Researcher: The target is a DUF3489 domain-containing protein from Hyphomicrobiales: MRSVESKAERVAAAKTPVKVDEPRAERVTKQERVLTLLSRTDGASIEEMMQATDWQQHSVRGFLAGTVKRKLGFLLTSLKLDDGVRRYRIETRRAR

The starting binder is a nanobody: QVQLQESGGGLVQAGGSLRLSCAASGGDLNLDTMGWFRQAPGKEREFVAASLKSYNFNYYADSVRGRFTISRDNAKNTVYLEMNSLKPEDTAVYYCAARHTPEGNPAPEENYDFWGQGTQVTVSS

This is the structural model for those sequences.
Amino acid sequence: MRSVESKAERVAAAKTPVKVDEPRAERVTKQERVLTLLSRTDGASIEEMMQATDWQQHSVRGFLAGTVKRKLGFLLTSLKLDDGVRRYRIETRRAR
Amino acid sequence: QVQLQESGGGLVQAGGSLRLSCAASGGDLNLDTMGWFRQAPGKEREFVAASLKSYNFNYYADSVRGRFTISRDNAKNTVYLEMNSLKPEDTAVYYCAARHTPEGNPAPEENYDFWGQGTQVTVSS
């Protein structure tokens, strides 16, 4: 990897939010889909969130950490079900 | 200074429907989050629903999910609360609230900057 590509990757990360190749309106729609899935009683698995957005796993996890938990301040909980699949959910009862 | 005015409250029978409106006027009307809270007699004010403009996302308290729908008309700077399948326990003064920031949990009332005077909703059995 050239030094310029390493710089470009760092600069691209600083200039762009989650997905650099998506139009802003489409990104908002995908963000809405994930938030909606997380609001369900049963929540959603990473795979379900990837399928709903066509995002890679790291992009889904980045959205959970950066937007859902940090920017929006939601308590994100997870539970591993009997089938071994971990499902994530926005908790609606926060003590603070 | 931003002012919020609720309307549409009233008396309705259990199982019925009611639509609340909240119009924002004055001040800087770039309001990202608009939402609804309610206060029943003898209880603390509680979160009902919020519309987060930046995320095109609506967030609901568990007690109203599936029965209430929040929506907004950005051209009119107005948020609505469509209340269906009303129960006597929905009886409360309903308050509109708003803030400029897209960030922060929408449920705590302390995260809102502007408040309406409230409109009474009474659900009879």
């Amino acid at each position: 990897m050239r030094s310029v590509e390493s710089k470009a990757e760092r600069v691209a990360a600083a200039k762009t939010p989650v997905k650099v190749d998506e139009p802003r309106a489409e990104r908002v729609t995908k963000q809405e889909r994930v938030l909606t899935l997380l609001s369900r009683t049963d929540g959603a698995s990473i795979e379900e969130m990837m399928q709903a957005t066509d995002w890679q796993q790291h992009s889904v996890r980045g959205f959970l950490a950066g937007t859902v938990k940090r920017k929006l301040g939601f308590l994100l909980t997870s539970l591993k079900l009997d089938d071994g699949v971990r499902r994530y959910r926005i908790e609606t009862r926060r003590a603070r | 200074q931003v002012q919020l005015q609720e309307s549409g409250g009233g008396l309705v029978q259990a199982g019925g429907s009611l639509r609340l409106s909240c119009a924002a006027s004055g001040g800087d009307l770039n309001l990202d989050t608009m939402g609804w809270f309610r206060q029943a007699p003898g209880k603390e004010r509680e979160f009902v629903a919020a519309s987060l403009k930046s995320y095109n996302f609506n967030y609901y308290a568990d007690s109203v999910r599936g029965r209430f729908t929040i929506s907004r008309d950005n051209a009119k700077n107005t948020v609505y609360l469509e209340m269906n399948s009303l129960k006597p326990e929905d009886t409360a003064v309903y308050y509109c609230a708003a803030r400029h920031t897209p960030e922060g949990n929408p449920a705590p009332e302390e995260n809102y900057d502007f408040w309406g005077q409230g409109t009474q909703v009474t659900v009879s059995s």

Where do they meet?

Modeller: CDR2 lies against target Glu32, Leu35, Thr67, Leu72, Phe74 and Ile90, while CDR3 follows target Lys71 to Phe74, where a helix runs into a loop. Numbering is sequential along each chain, without an antibody scheme. All structures and binding outcomes here are predictions, with no measured affinities behind them.

Researcher: The first trial is S54R+F57V+G104L. In the binder, Ser54 grazes target Val28, Phe57 rests on target Leu35 and Phe74, and Gly104 shares a backbone hydrogen bond with target Lys71. What happens?

Modeller: Predicted binding is much weaker than for the start, which remains the incumbent, our best design so far. No reliable pose emerges, so contacts cannot show which change matters.

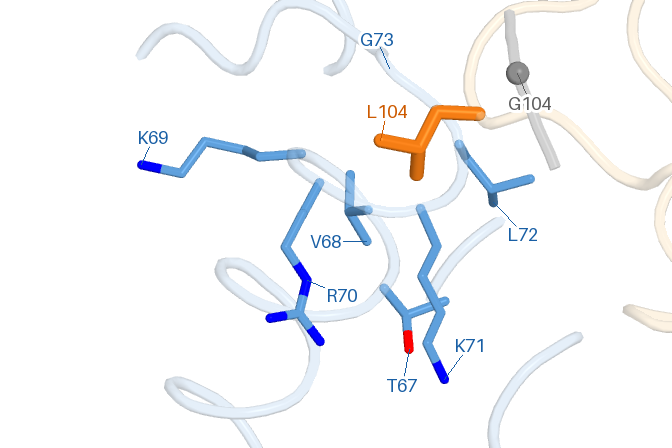
G104L is overlaid on the earlier pose near target Lys71 and Leu72, with the old side chain gray, the new one orange and target residues blue. In every panel, a dashed line is a polar contact in that particular model; only those that persist from model to model count as bonds in the text.

Researcher: What about G104R+N105G? Besides Gly104's bond, this involves Asn105, which hydrogen-bonds to the backbones of target Leu72 and Gly73 and touches target Phe74.

Modeller: Binding is predicted to be far weaker, with no dependable placement. Both changes alter backbone flexibility, which may disturb the loop's fit.

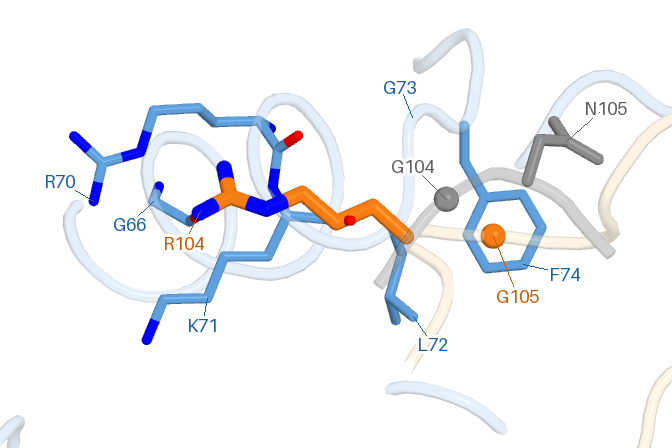
G104R+N105G is laid onto the earlier pose beside target Lys71 to Phe74.

Researcher: Y55L+G104D pairs that glycine with Tyr55, which sits against target Leu35, Thr67 and Leu72. How does it fare?

Modeller: Much weaker in predicted binding, and the pose is uncertain. Leucine may not span the patch the ring covers, though neither change is isolated.

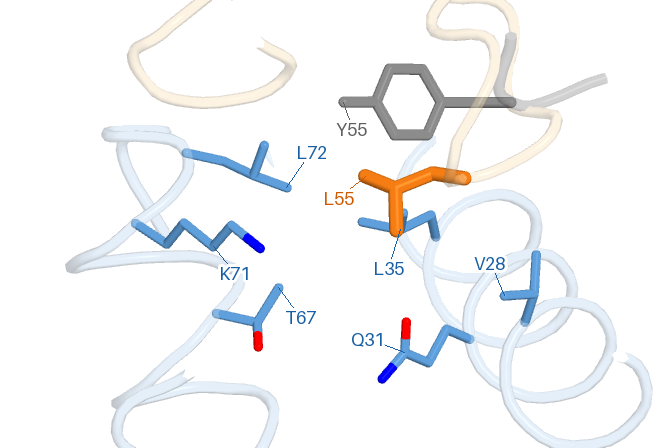
Y55L is shown with target Leu35, Thr67 and Leu72.

Researcher: And S54I+Y59S? Ser54 skims target Val28, and Tyr59 lies on target Phe74 and Ile90.

Modeller: Predicted binding weakens sharply. Ile54 only brushes target Val28 and Gln31, and binder Leu52 gains contact with target Leu72. Ser59 hydrogen-bonds to target Thr92, while binder Asp62 loses its bond there. A small polar contact probably cannot replace a ring covering hydrophobic surface.

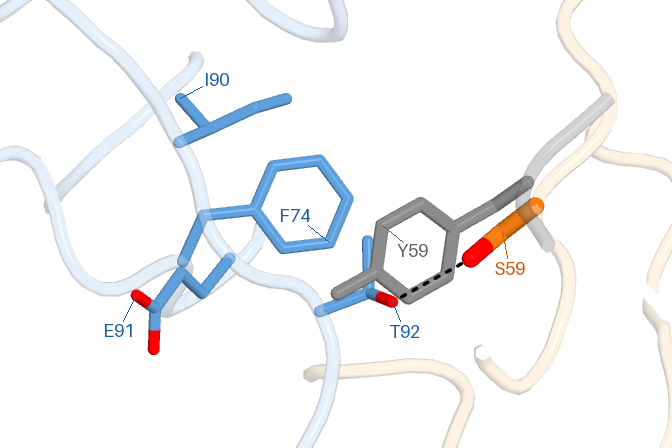
Y59S appears beside target Phe74, Ile90 and Thr92.

Researcher: S54Y+Y55E+N105F changes Ser54 near target Val28, Tyr55 on target Leu35, and Asn105 along the target backbone. What is predicted?

Modeller: Far weaker binding, without a trustworthy pose. Placing glutamate's charge against leucines is plausibly costly, but the other changes could contribute.

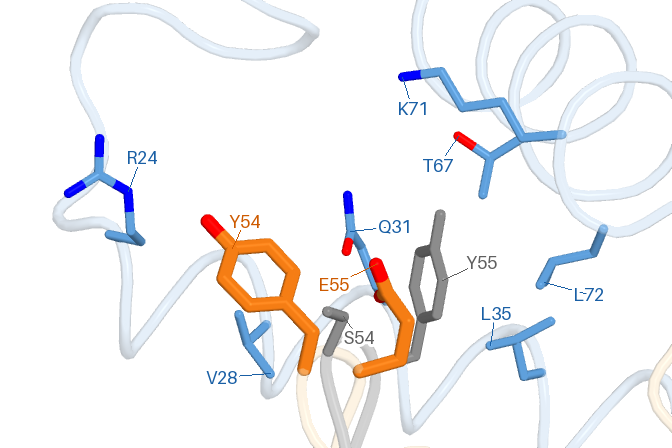
S54Y+Y55E is overlaid on the earlier pose near target Val28, Leu35 and Leu72.

Researcher: How about Y59W+G104E, replacing the tyrosine on target Phe74 and Ile90 and the glycine bonded to target Lys71?

Modeller: Predicted binding is weaker. Trp59 keeps those contacts and adds target Ser39, Glu91 and Thr92, and binder Asn105 gains a hydrogen bond to target Leu72's backbone. However, Glu104 merely grazes target Lys71 and Leu72. Losing its backbone bond may outweigh the broader packing.

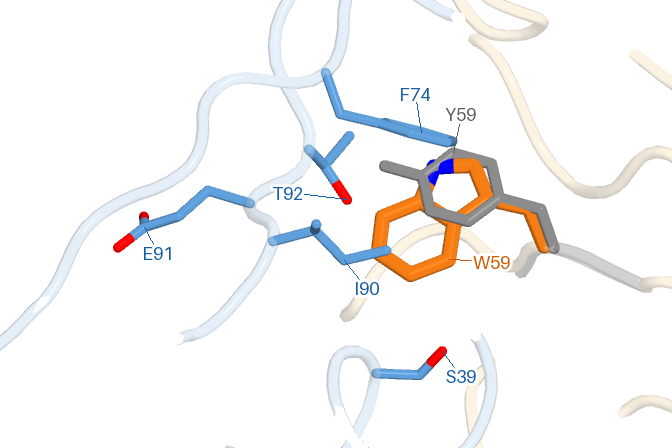
Y59W is drawn with target Ser39, Phe74, Ile90 and Thr92.

Researcher: Y55W+Y59S replaces both tyrosines, one on target Leu35, Thr67 and Leu72, the other on target Phe74 and Ile90. The result?

Modeller: Much weaker predicted binding. Trp55 touches target Thr67, Lys71 and Leu72 but leaves Leu35. Ser59 hardly reaches target Thr92, and binder Asp62 loses its bond there. Both hydrophobic patches seem less well covered.

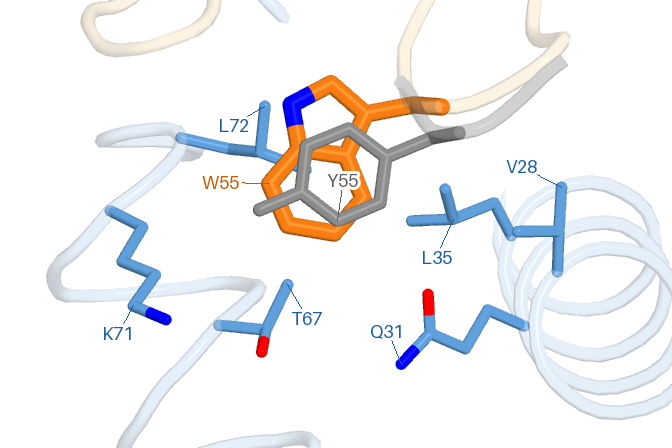
Y55W is shown among target Leu35, Thr67, Lys71 and Leu72.

Researcher: In F57M+P108S, Phe57 starts on target Leu35 and Phe74, while Pro108 has no lasting contact. What follows?

Modeller: Modelled binding is far weaker, and the pose shifts. Met57 meets target Gln31, Glu32 and Leu35, leaving Phe74. Binder Asn58 takes over from Asn56 in bonding to target Glu32, and Tyr59 replaces Tyr55 on target Leu35. The phenyl ring may help hold CDR2 in register.

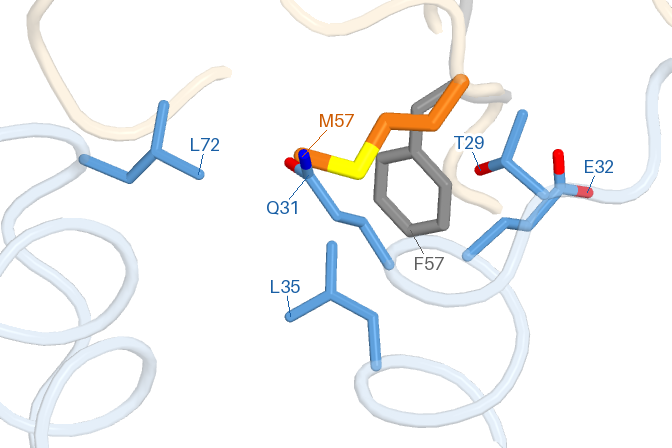
F57M appears near target Gln31, Glu32 and Leu35, with the old binder laid onto the new pose.

Researcher: What of N56F+F57V+Y59S? Asn56 hydrogen-bonds to target Glu32, and both aromatic residues touch target Phe74.

Modeller: Predicted binding is much weaker, and no convincing arrangement forms. A new ring at 56 apparently cannot compensate for removing those at 57 and 59.

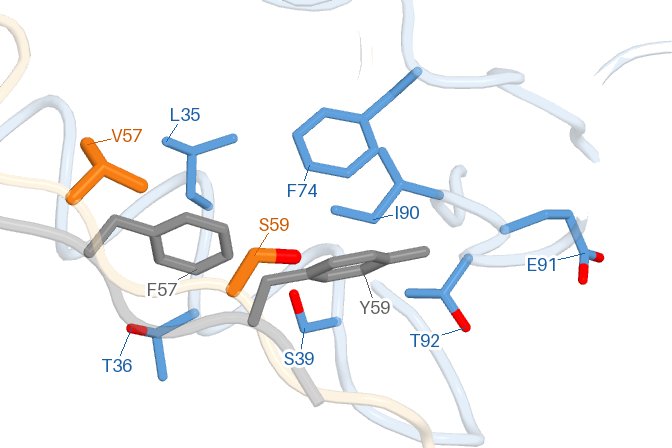
F57V+Y59S is shown with target Leu35, Phe74 and Ile90.

Researcher: And N56L+P102F+P106L? Asn56 bonds to target Glu32, Pro102 skims target Leu72, and Pro106 rests on target Phe74.

Modeller: Predicted binding is stronger, making this the incumbent. Leu56 meets target Val28, Phe102 lies against target Lys71, and Leu106 stays on target Phe74. Binder Phe57 adds target Ile90, and Tyr59 adds target Ser39. Meanwhile, binder Asp62 loses its hydrogen bond, and Asn105 loses its backbone pairing with target Leu72 and its contact with target Phe74. Better hydrophobic packing may outweigh these losses, though no single change can take the credit.

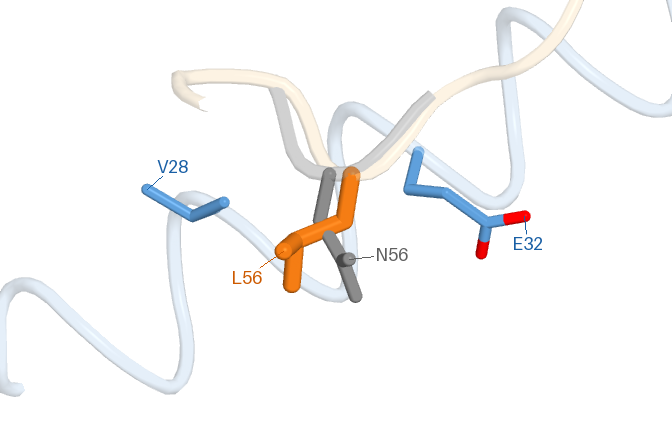
N56L is drawn beside target Val28 and Glu32.

Researcher: From that incumbent comes F57L+N105Q+E110L. Phe57 covers target Leu35, Phe74 and Ile90, Asn105 now only brushes the target, and Glu110 makes no regular contact. How does it compare?

Modeller: Its predicted binding is far weaker, with the pose unresolved. Losing the ring at 57 is a plausible cause, consistent with the valine and methionine variants.

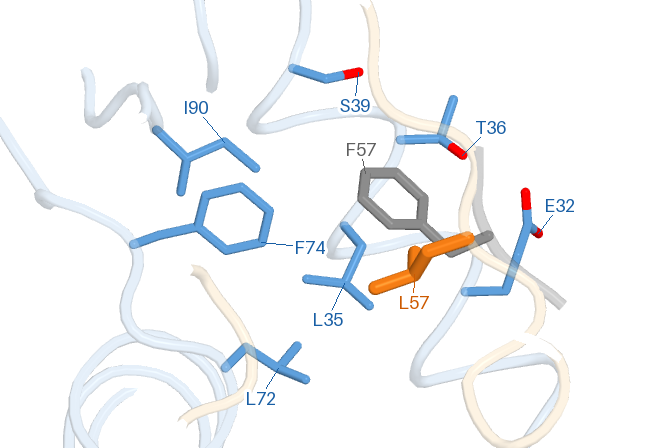
F57L is overlaid on the earlier pose among target Leu35, Phe74 and Ile90.

Researcher: G104L+P108I alters the glycine bonded to target Lys71 and a proline without steady contact. What happens?

Modeller: Binding comes out much weaker in the prediction, with no reliable pose. I suspect the loop accommodates leucine poorly at 104, although position 108 could affect its shape too.

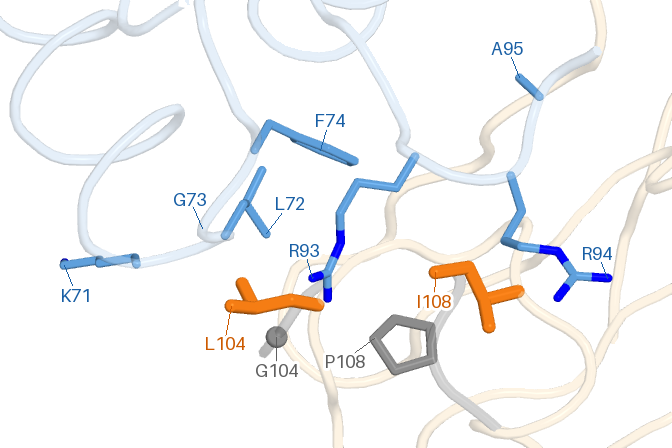
G104L+P108I is shown with target Lys71 to Phe74 and Arg93.

Researcher: What about F57Q+Y59T+P108M? Both rings lie on target Phe74 and Ile90, and Pro108 has no steady partner.

Modeller: Far weaker binding is predicted, and placement is uncertain. Smaller polar side chains probably cover this hydrophobic surface poorly.

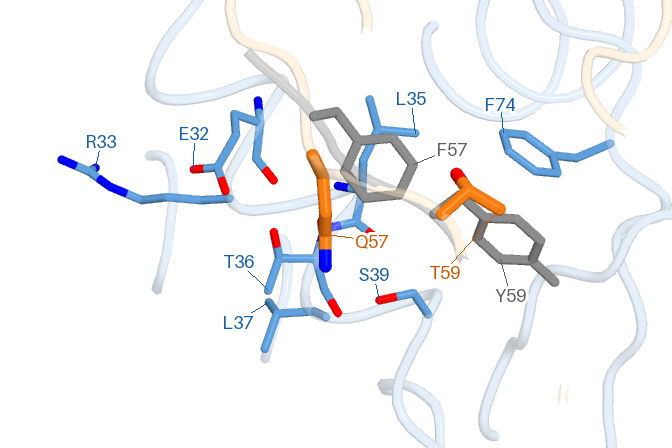
F57Q+Y59T is laid onto the earlier pose near target Leu35, Ser39 and Phe74.

Researcher: And Y55W+Y59D+F102L? Tyr55 touches target Gln31, Leu35, Thr67 and Leu72; Tyr59 touches target Ser39, Phe74, Ile90 and Thr92; Phe102 meets target Lys71.

Modeller: Predicted binding is much weaker, without a credible pose. Aspartate puts charge where a ring covered nonpolar surface, which may hurt, but the changes cannot be separated.

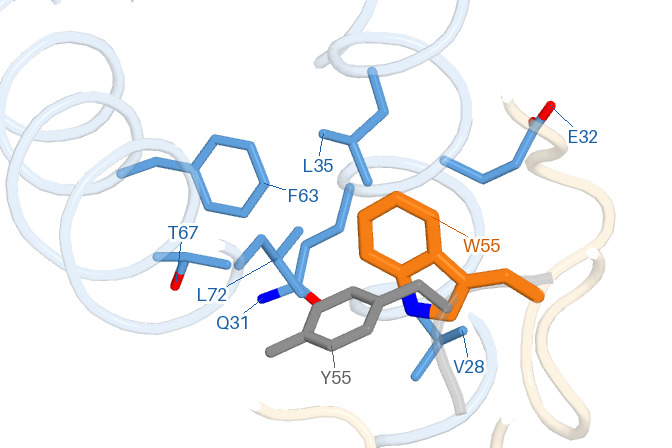
Y55W is overlaid on the earlier pose beside target Gln31, Leu35 and Leu72.

Researcher: Y55M+E103Q+G104L changes that same Tyr55, plus Glu103, which grazes target Lys71, and Gly104, which bonds to it. The outcome?

Modeller: Computed binding is far weaker, and there is no dependable pose to inspect. Disturbing both loops' contacts together may be responsible.

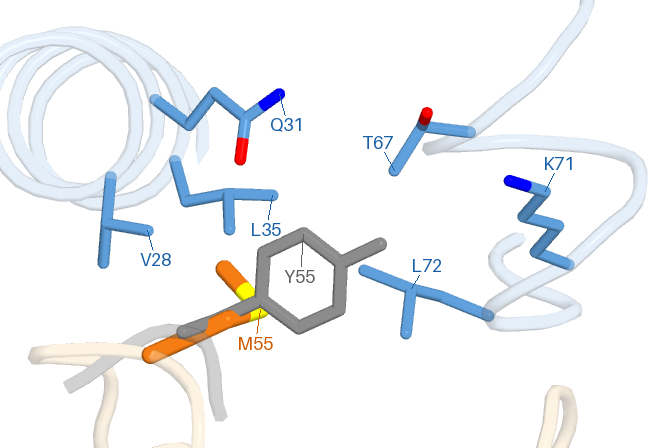
Y55M is placed on the earlier pose near target Leu35, Thr67 and Leu72.

Researcher: How does Y55L+G104W fare, replacing the tyrosine on the target's leucines and the glycine at target Lys71?

Modeller: It gives much weaker predicted binding and no settled placement. Reduced coverage at 55 and crowding at 104 are both possible.

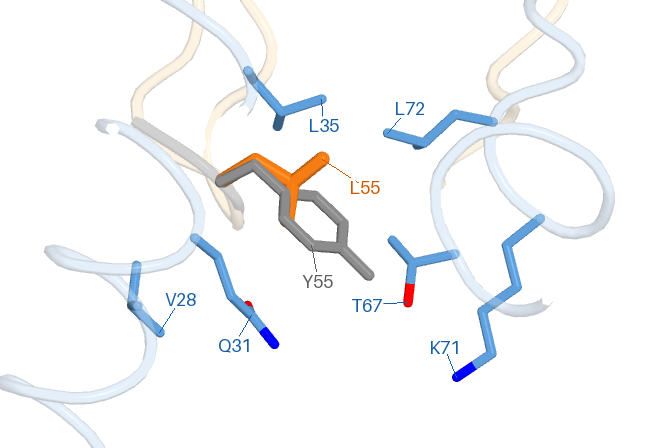
Y55L is superimposed on the earlier pose with target Leu35, Thr67 and Leu72.

Researcher: What of F102A+P108D? Phe102 lies against target Lys71, and Pro108 has no lasting contact.

Modeller: Binding is predicted to be stronger, so both changes enter the incumbent. Ala102 only brushes target Lys71 and Leu72, and Asp108 has no steady partner, so their own contacts do not explain the gain. Elsewhere, binder Glu103 settles against target Lys71, while Asn105 regains its backbone pairing with target Leu72 and bonds to target Thr92's backbone. The loop may simply seat better.

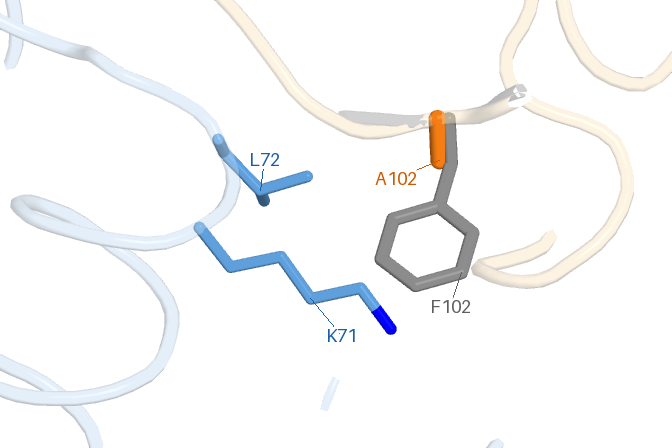
F102A is shown beside target Lys71 and Leu72.

Researcher: And G104V+L106V on that design? Gly104 bonds to target Lys71, and Leu106 rests on target Phe74.

Modeller: Predicted binding is weaker. Both valines preserve those contacts, but binder Asn105 loses its backbone bond to target Leu72, binder Leu52 leaves that same residue, and Tyr55 loses target Gln31. Branching close to the backbone may distort the fit.

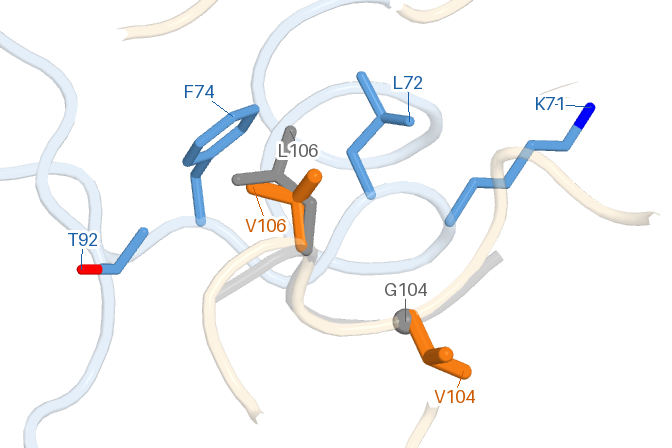
G104V+L106V is drawn with target Lys71, Leu72 and Phe74.

Researcher: Which design is best overall?

Modeller: The incumbent, carrying N56L+P102A+P106L+P108D relative to the start, has much stronger predicted binding than the starting nanobody and a confidently modelled interface: QVQLQESGGGLVQAGGSLRLSCAASGGDLNLDTMGWFRQAPGKEREFVAASLKSYLFNYYADSVRGRFTISRDNAKNTVYLEMNSLKPEDTAVYYCAARHTAEGNLADEENYDFWGQGTQVTVSS

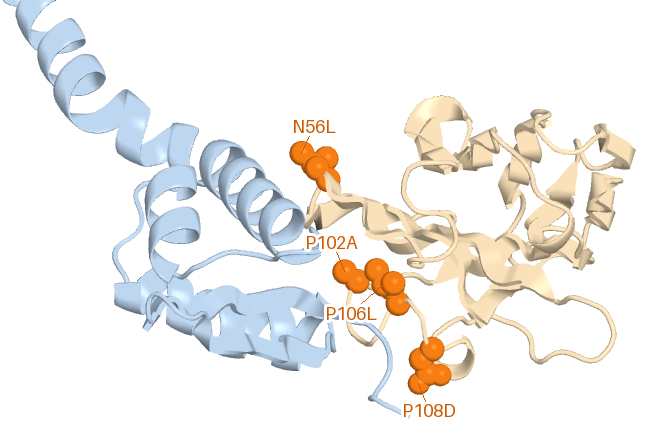
The whole final complex shows the target in pale blue and the binder in pale orange, with side chains that differ from the start as orange spheres.

Researcher: What does this target want from a binder?

Modeller: The predictions favor three aromatic residues in CDR2: Tyr55 on target Leu35, Thr67 and Leu72, with a hydrogen bond to target Lys71, and Phe57 and Tyr59 over target Phe74 and Ile90. In CDR3, they favor Gly104 and Asn105 pairing with the backbones of target Lys71 and Leu72.

Around that core, leucines at 56 and 106 suit target Val28 and Phe74, and Ala102 with Asp108 is favored as a pair. Binder Asp62 forms a salt bridge with target Arg89, although binder Arg65 brings a like charge close by.

The predictions argue against small or charged replacements for the aromatic residues, and against adding a side chain at 104. Even variants with tryptophan at 55 or 59 fall short. Because every trial combines changes, these preferences are inferences from recurring patterns.